The starting design is a 78-residue helical minibinder that lays its first two helices across strands and adjoining loops of its target, a Hedgehog/Intein (Hint) domain-containing protein from Alphaproteobacteria.

Target sequence: MTNPFTNRVSSLSGPARDIAPVTPSDTADLPDAAIGLYVEAGGTVVLTTVRGQMRTVDVADFTILPVGVLRVHATGTTAAGIHAMVLA

Starting design: SHQIKKIVEILKELFEKKAKAALEEPGLRKKAEKNIANAKKTFRLLLDMLVEEDGISKKDAQEGYDSFVAHLDKILNQ

Predicted structure:
């Protein structure tokens, strides 16, 4: 698990992806902890916070969700176009 | 700093592509306007959290917020 507040990216061109598309997964954490999510199409997001708590949230289209996220789960997530914001 | 400016530029692009289309669709505009206004508030909360955690400076947070809001206001007034 990488804490984005204390980490640096290894990319030679700076952070290559400060916002990256998320593929929801029941088994894999995000490559780096997200400082928030951007969700294009609203629905339910099932996520694990940086504090290890599993949460289910309903979001509208074009939502910025200001929460630290370790994982976006596939089971139960109906929102689409989920993007992780990462300070790397 | 540099990282927040990158996040803001990408968010501007993502919002412009999707939110602009929703603002032009009959029946979707009012909901899209509400969601865009809410995005300003939630982005402020995100930035405040990052400042509190020493992830970014207050100056960078304010610059990022102002840039994002100005862009969203421009989209709303198209």
């Amino acid at each position: 698990m990488t804490n984005p507040f204390t980490n640096r990216v290894s990319s030679l061109s700076g952070p290559a992806r400060d916002i990256a598309p998320v593929t929801p997964s029941d088994t894999a954490d995000l490559p780096d902890a997200a400082i928030g999510l951007y969700v294009e199409a609203g629905g339910t997001v099932v996520l694990t916070t940086v504090r290890g708590q599993m949460r289910t949230v309903d979001v509208a289209d074009f939502t910025i969700l200001p929460v630290g996220v370790l994982r976006v789960h596939a089971t139960g997530t109906t929102a689409a176009g989920i993007h992780a914001m990462v300070l790397a | 700093s540099h990282q927040i400016k990158k996040i803001v530029e990408i968010l501007k692009e993502l919002f412009e592509k999707k939110a602009k289309a929703a603002l032009e669709e009959p029946g979707l505009r009012k909901k899209a306007e509400k969601n865009i206004a809410n995005a300003k508030k939630t982005f402020r909360l995100l930035l405040d959290m990052l400042v509190e955690e020493d992830g970014i400076s207050k100056k960078d947070a304010q610059e990022g917020y102002d840039s994002f809001v100005a862009h969203l206001d421009k989209i709303l007034n198209q």

Binder helix 1 covers target I19, Y38 and F62, while helix 2 runs past target D61, I64 and P66. Helix 3 adds F68 against target I64. However plausible they seem, the structures and binding effects described here are computed, not measured. Each design is compared with the current lead, initially the starting design, and all changes are made in the binder.

D54H likely leaves complex formation about the same. The binder's loop aspartate has no steady partner, and histidine only grazes target I35. Elsewhere, binder N38 replaces N35 in hydrogen bonding to the backbone of target D61, with no evident net benefit.

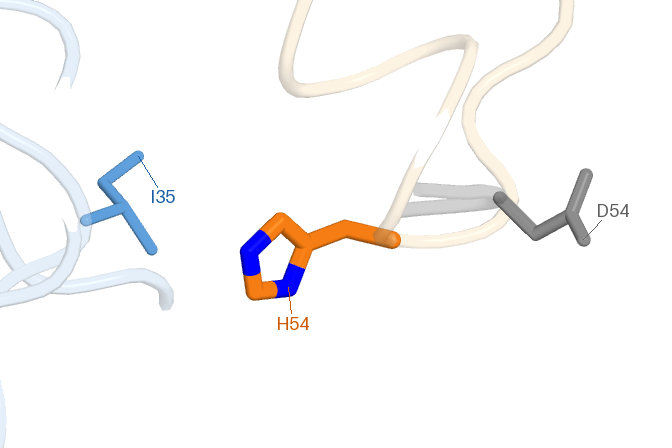
D54H near target I35, with the old binder overlaid on the new pose; the old side chain is gray, the new one orange and target residues blue. Only one of the repeated predictions is pictured each time, with dashes for its possible hydrogen bonds; the text counts only contacts that most of the models share.

Introduced into helix 2, T42V gives a predicted affinity that is severely compromised. Threonine rests on target I64 and hydrogen bonds to its backbone, whereas the valine design cannot be placed reliably. Valine is similar in shape but lacks the hydroxyl, which suggests that this bond anchors the helix.

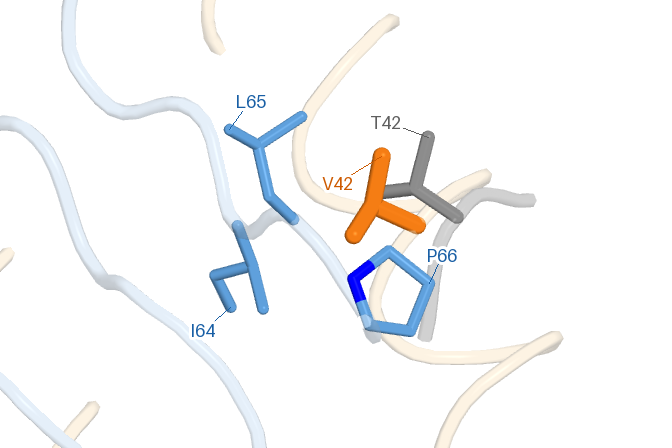
T42V beside target I64, L65 and P66.

The computed binding outcome for I4L+D54H is a gain, and this design becomes the current lead. In helix 1, position 4 gives up a faint contact with target L87, on which loop residue H54 now settles. Binder K31 also gains a salt bridge to target D61. Since D54H alone is neutral, I4L appears to contribute, separately or in combination, although its contacts do not show how.

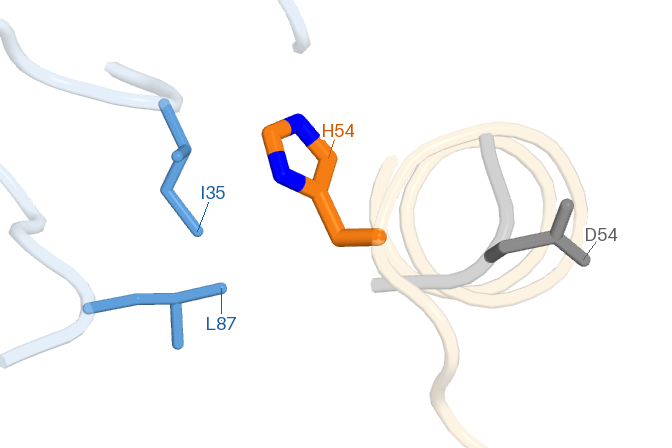
D54H with target I35 and L87, the old binder overlaid on the new pose.

All told, the K18M+L50F design is predicted to bind the target far more weakly. In the lead, K18 of helix 1 lies against target E40 and F62, and L50 of helix 2 against target I35. No dependable pose emerges after the changes. Either losing a positive charge near the glutamate or adding a bulky ring could be responsible.

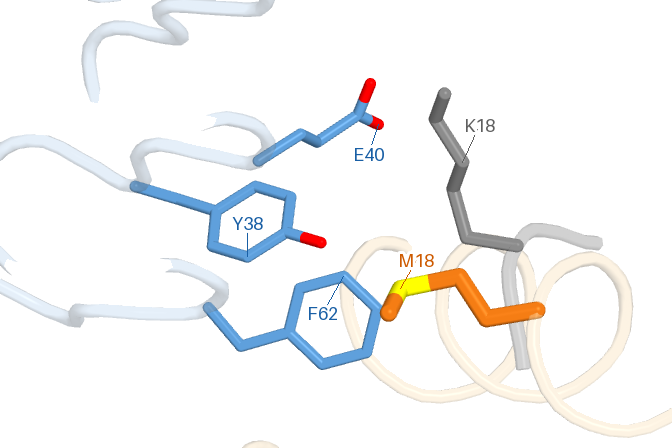
K18M with target Y38, E40 and F62, the variant overlaid on the earlier pose.

For L46I, the modelled strength of binding shrinks sharply. This helix 2 leucine sits among target I64, P66 and M85, and the isoleucine design finds no convincing placement. Branching next to the backbone may give the wrong shape for this hydrophobic patch.

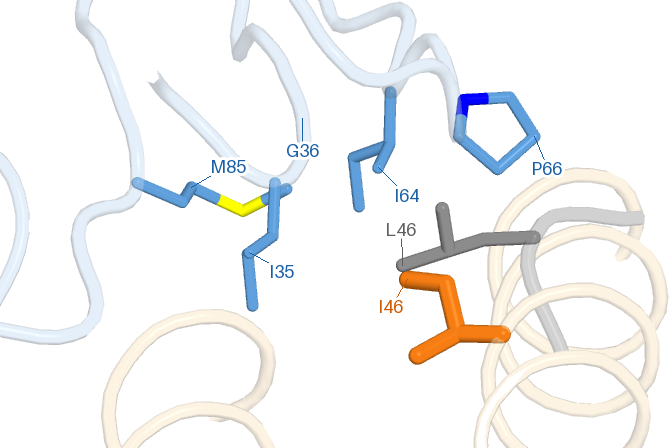
L46I among target I35, G36, I64, P66 and M85.

L14Y likely disfavors complex formation. Both side chains reach from helix 1 to target Y38 and H83, but neighboring binder L11 loses its contact with target Y38. The larger, flat ring may disturb packing that suits leucine.

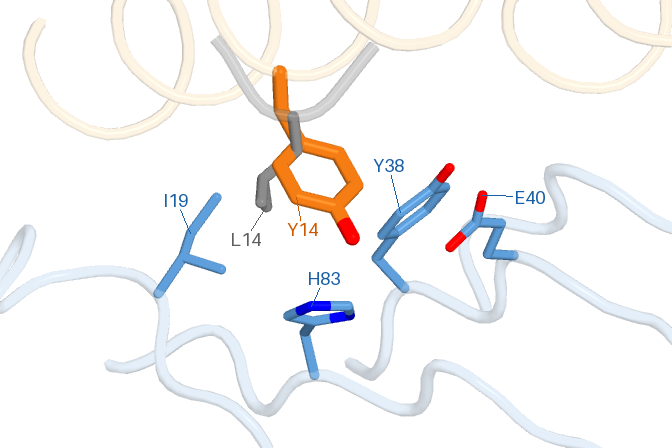
L14Y near target I19, Y38, E40 and H83.

With L46F, predicted affinity is improved, and the change is carried forward. Phenylalanine keeps the leucine's contacts with target I64, P66 and M85 and extends to target I35 and G36. Binder H54 also reaches target I35. The ring appears to fill a broad nonpolar patch, and the contrast with isoleucine suggests that hydrophobicity alone is insufficient.

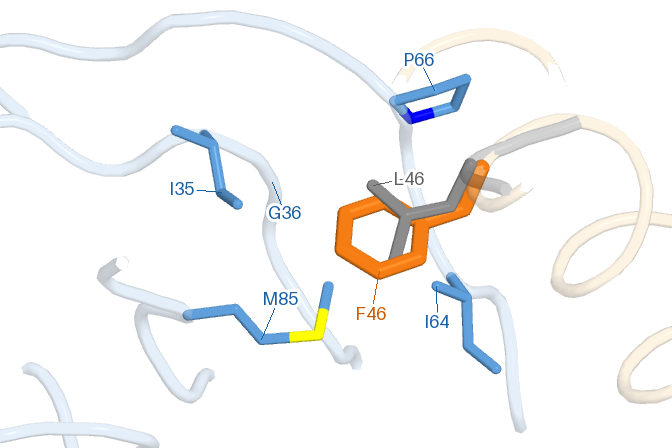
L46F among target I35, G36, I64, P66 and M85.

Against the current lead, the computed binding outcome for Q3D is a wash. Near the start of helix 1, glutamine only skims target D18, L87 and A88, and aspartate similarly skims target P15, L87 and A88. Such peripheral contacts probably contribute little.

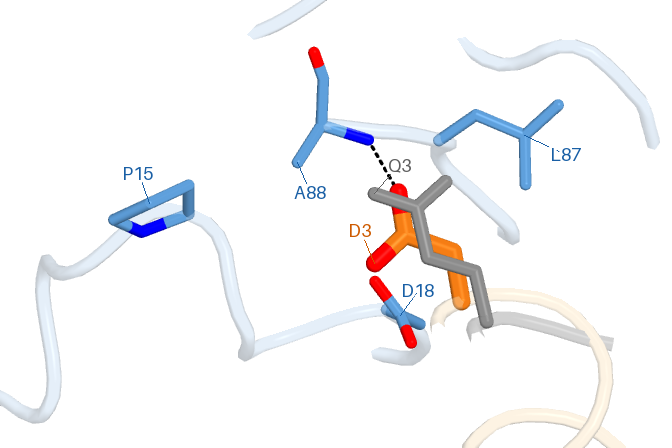
Q3D near target P15, D18, L87 and A88.

The T42M+M49Y design is expected to bind the target much more weakly. Tyrosine 49 retains contacts with target I35 and P66, adds target V67 and hydrogen bonds to the target I35 backbone. Also in helix 2, however, methionine 42 loses the packing and backbone bond at target I64, and binder N38 loses its bonds to target D61 and T63. The T42V result casts suspicion on position 42, but the two changes are not separated.

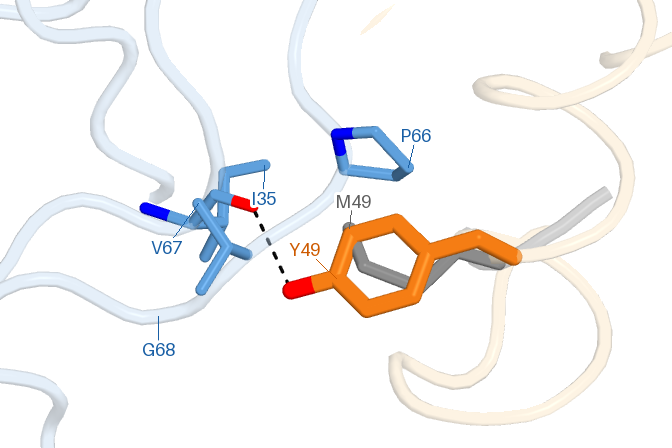
M49Y beside target I35, P66, V67 and G68.

For I10G, the predicted strength of binding grows, making this the current lead. Isoleucine in helix 1 presses on target I19, which glycine scarcely reaches. Binder L14 now meets that residue, while binder I7 shifts from it to target M85. Removing the branched side chain may let the helix seat better, despite glycine's usual cost to helix stability.

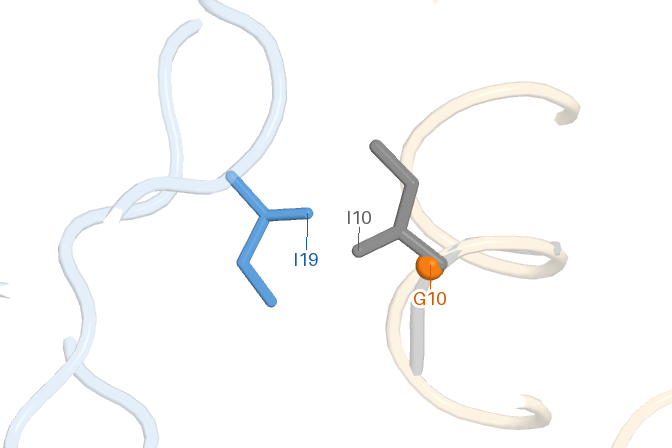
I10G at target I19, the old binder overlaid on the new pose.

T42S likely hinders complex formation. Serine preserves both the backbone hydrogen bond and the packing at target I64, but loses threonine's contact with target T63. Together with T42V, this suggests that the site uses both the hydroxyl and the methyl group.

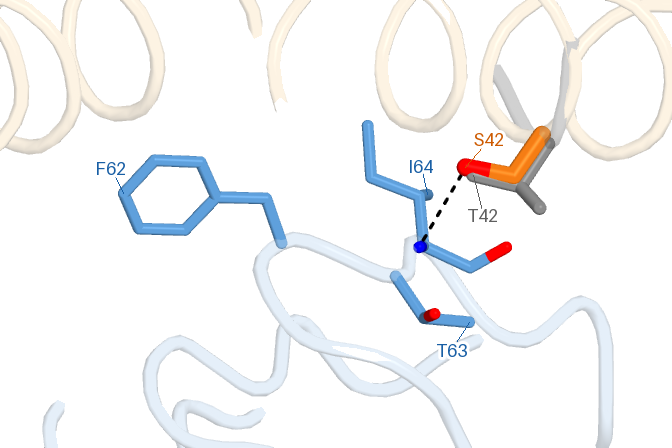
T42S beside target F62, T63 and I64.

Introduced into the binder, G10K gives a predicted affinity that is essentially conserved. Lysine restores packing against target I19, while binder F15 loses contact with target Y38. Position 10 can therefore accept a long, flexible side chain, so isoleucine's drawback may be its branching. Glycine stays in the lead.

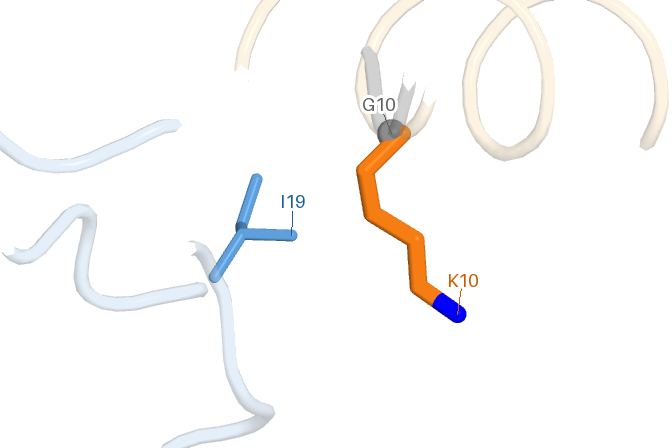
G10K at target I19.

The modelled binding outcome for L14F is a loss. Phenylalanine meets target I19, Y38 and H83 just as leucine does, and binder K18 even gains a salt bridge to target E40. These contacts do not explain the result, but both aromatic replacements at position 14 fare worse than leucine.

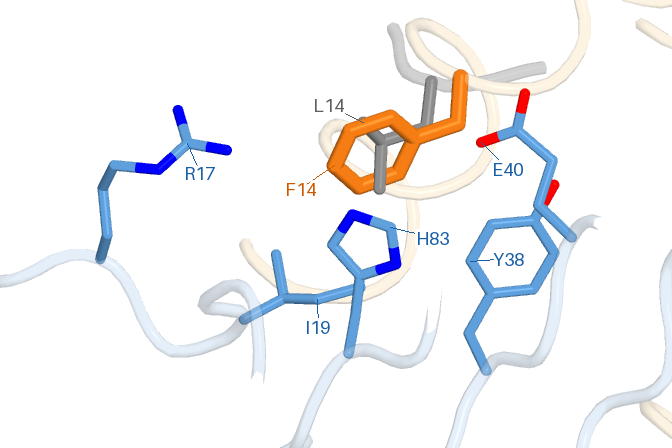
L14F near target R17, I19, Y38, E40 and H83.

All told, the F15I design is predicted to bind the target far more strongly, and it becomes the current lead. This helix 1 position contacts target Y38 and F62 before and after. Around it, binder L11 gains target I64, binder A19 gains target F62 and binder N35 gains target D61, although binder F46 leaves target G36. A smaller side chain against the two target rings plausibly lets its neighbors close in.

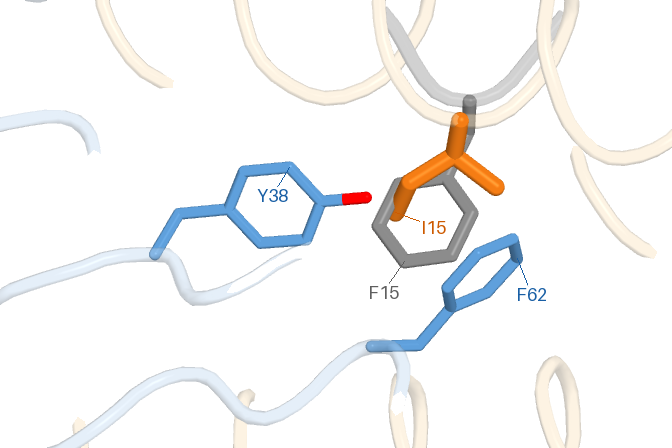
F15I against target Y38 and F62.

For L45M, the computed strength of binding persists at about the same level. Either side chain merely brushes target P66 from helix 2, so methionine's flexibility seems to offer nothing at this edge of the interface.

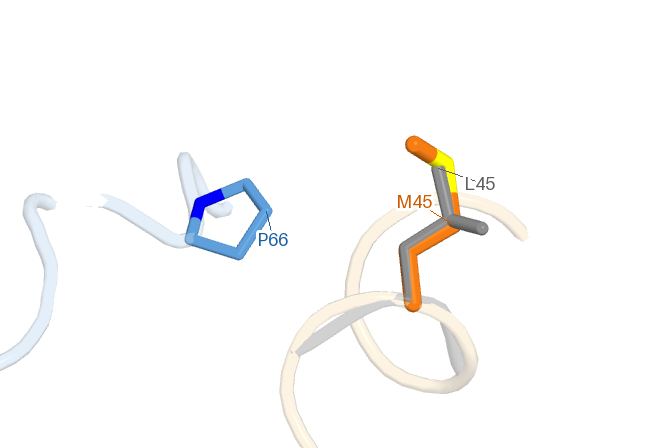
L45M near target P66.

N35F likely disfavors complex formation by a wide margin. The ring contacts target D61 and F62 from helix 2, as asparagine does, but binder K31 loses its salt bridge to target D61. A bulky nonpolar group may deprive that carboxylate of favorable polar surroundings.

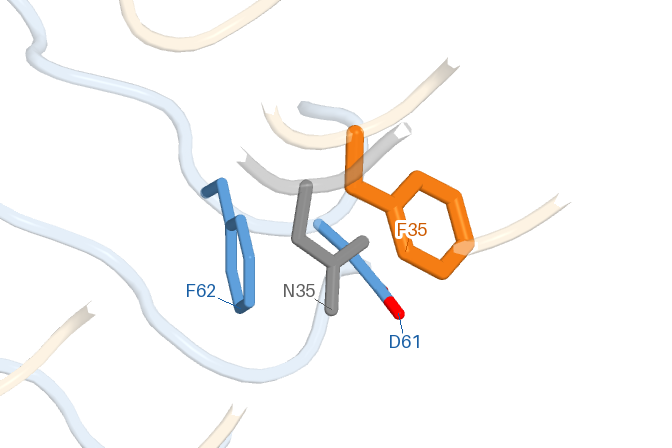
N35F beside target D61 and F62.

With Q3R, predicted affinity is little changed. In the current lead, glutamine hydrogen bonds to the backbone of target A88. Arginine gives up that bond but lies against target L87 and A88, and binder I7 also reaches target L87. As with Q3D, the position appears tolerant of charge.

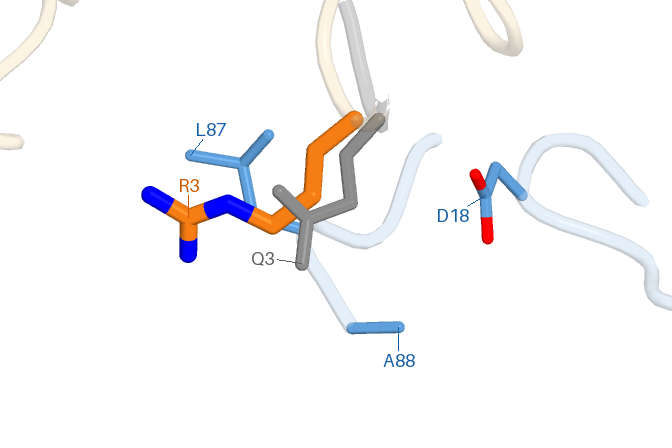
Q3R near target D18, L87 and A88.

Relative to the current lead, the expected binding outcome for I15F+N35D is a loss. The restored phenylalanine still meets target Y38 and F62, but binder L11 and A19 lose target I64 and F62, respectively. Aspartate 35 stays on target F62 and puts a negative charge close to target D61. Repulsion is plausible, yet undoing F15I could account for the decline by itself.

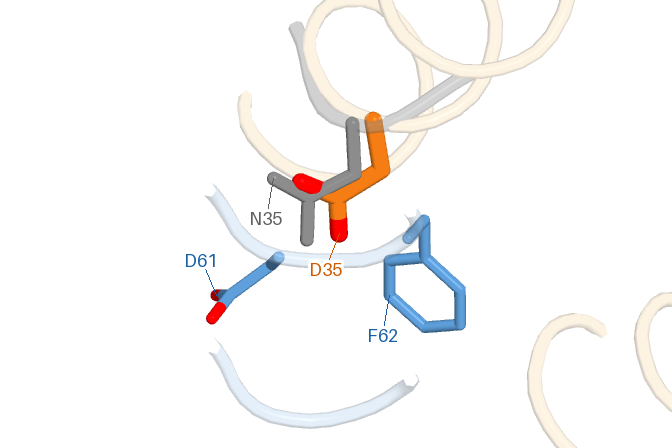
N35D beside target D61 and F62.

The A39W design is predicted to bind the target far more weakly. Alanine in helix 2 sits directly against target F62, and the tryptophan design yields no trustworthy bound arrangement. There is probably too little room for an indole where a methyl group already makes contact.

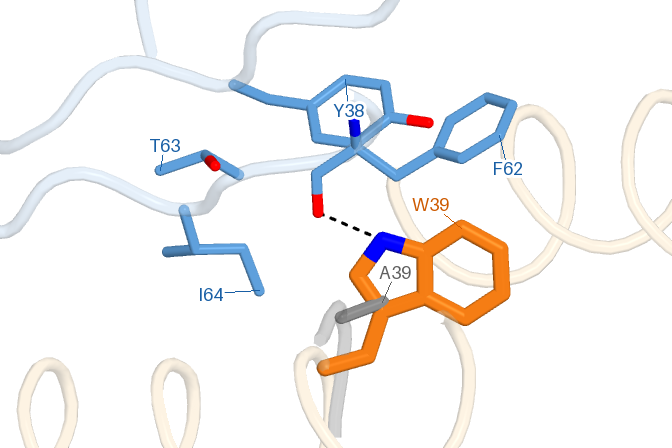
A39W near target Y38, F62, T63 and I64.

The best design overall carries I4L+I10G+F15I+L46F+D54H and is predicted to bind far more strongly than the start, with a confidently modelled interface.

Final design: SHQLKKIVEGLKELIEKKAKAALEEPGLRKKAEKNIANAKKTFRLFLDMLVEEHGISKKDAQEGYDSFVAHLDKILNQ

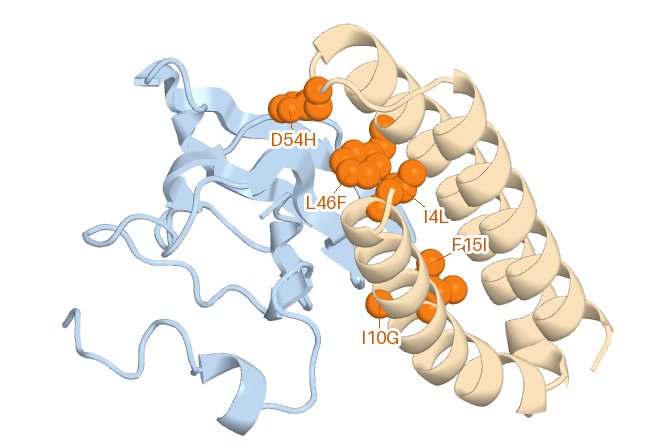
The final complex, with the target pale blue, the binder pale orange and side chains that differ from the start as orange spheres.

Against this target, the predictions favor closely fitted hydrophobic side chains beside a few polar anchors. On binder helix 1, aliphatic L11, L14 and I15 cover the surface around target I19, Y38 and F62, and position 10 does better with glycine or lysine than with isoleucine. On helix 2, phenylalanine at 46 spans target I35, I64, P66 and M85, a small residue at 39 accommodates target F62, and threonine at 42 bonds to the backbone of target I64. Binder K31, N35 and N38 give target D61 polar partners. I4L and D54H are favored as a pair, while binder positions 3 and 45 tolerate the replacements tried. In the binder, the predictions argue against aromatic rings at 14 and 15, isoleucine at 46, bulky nonpolar groups at 35 and 39, and replacing T42.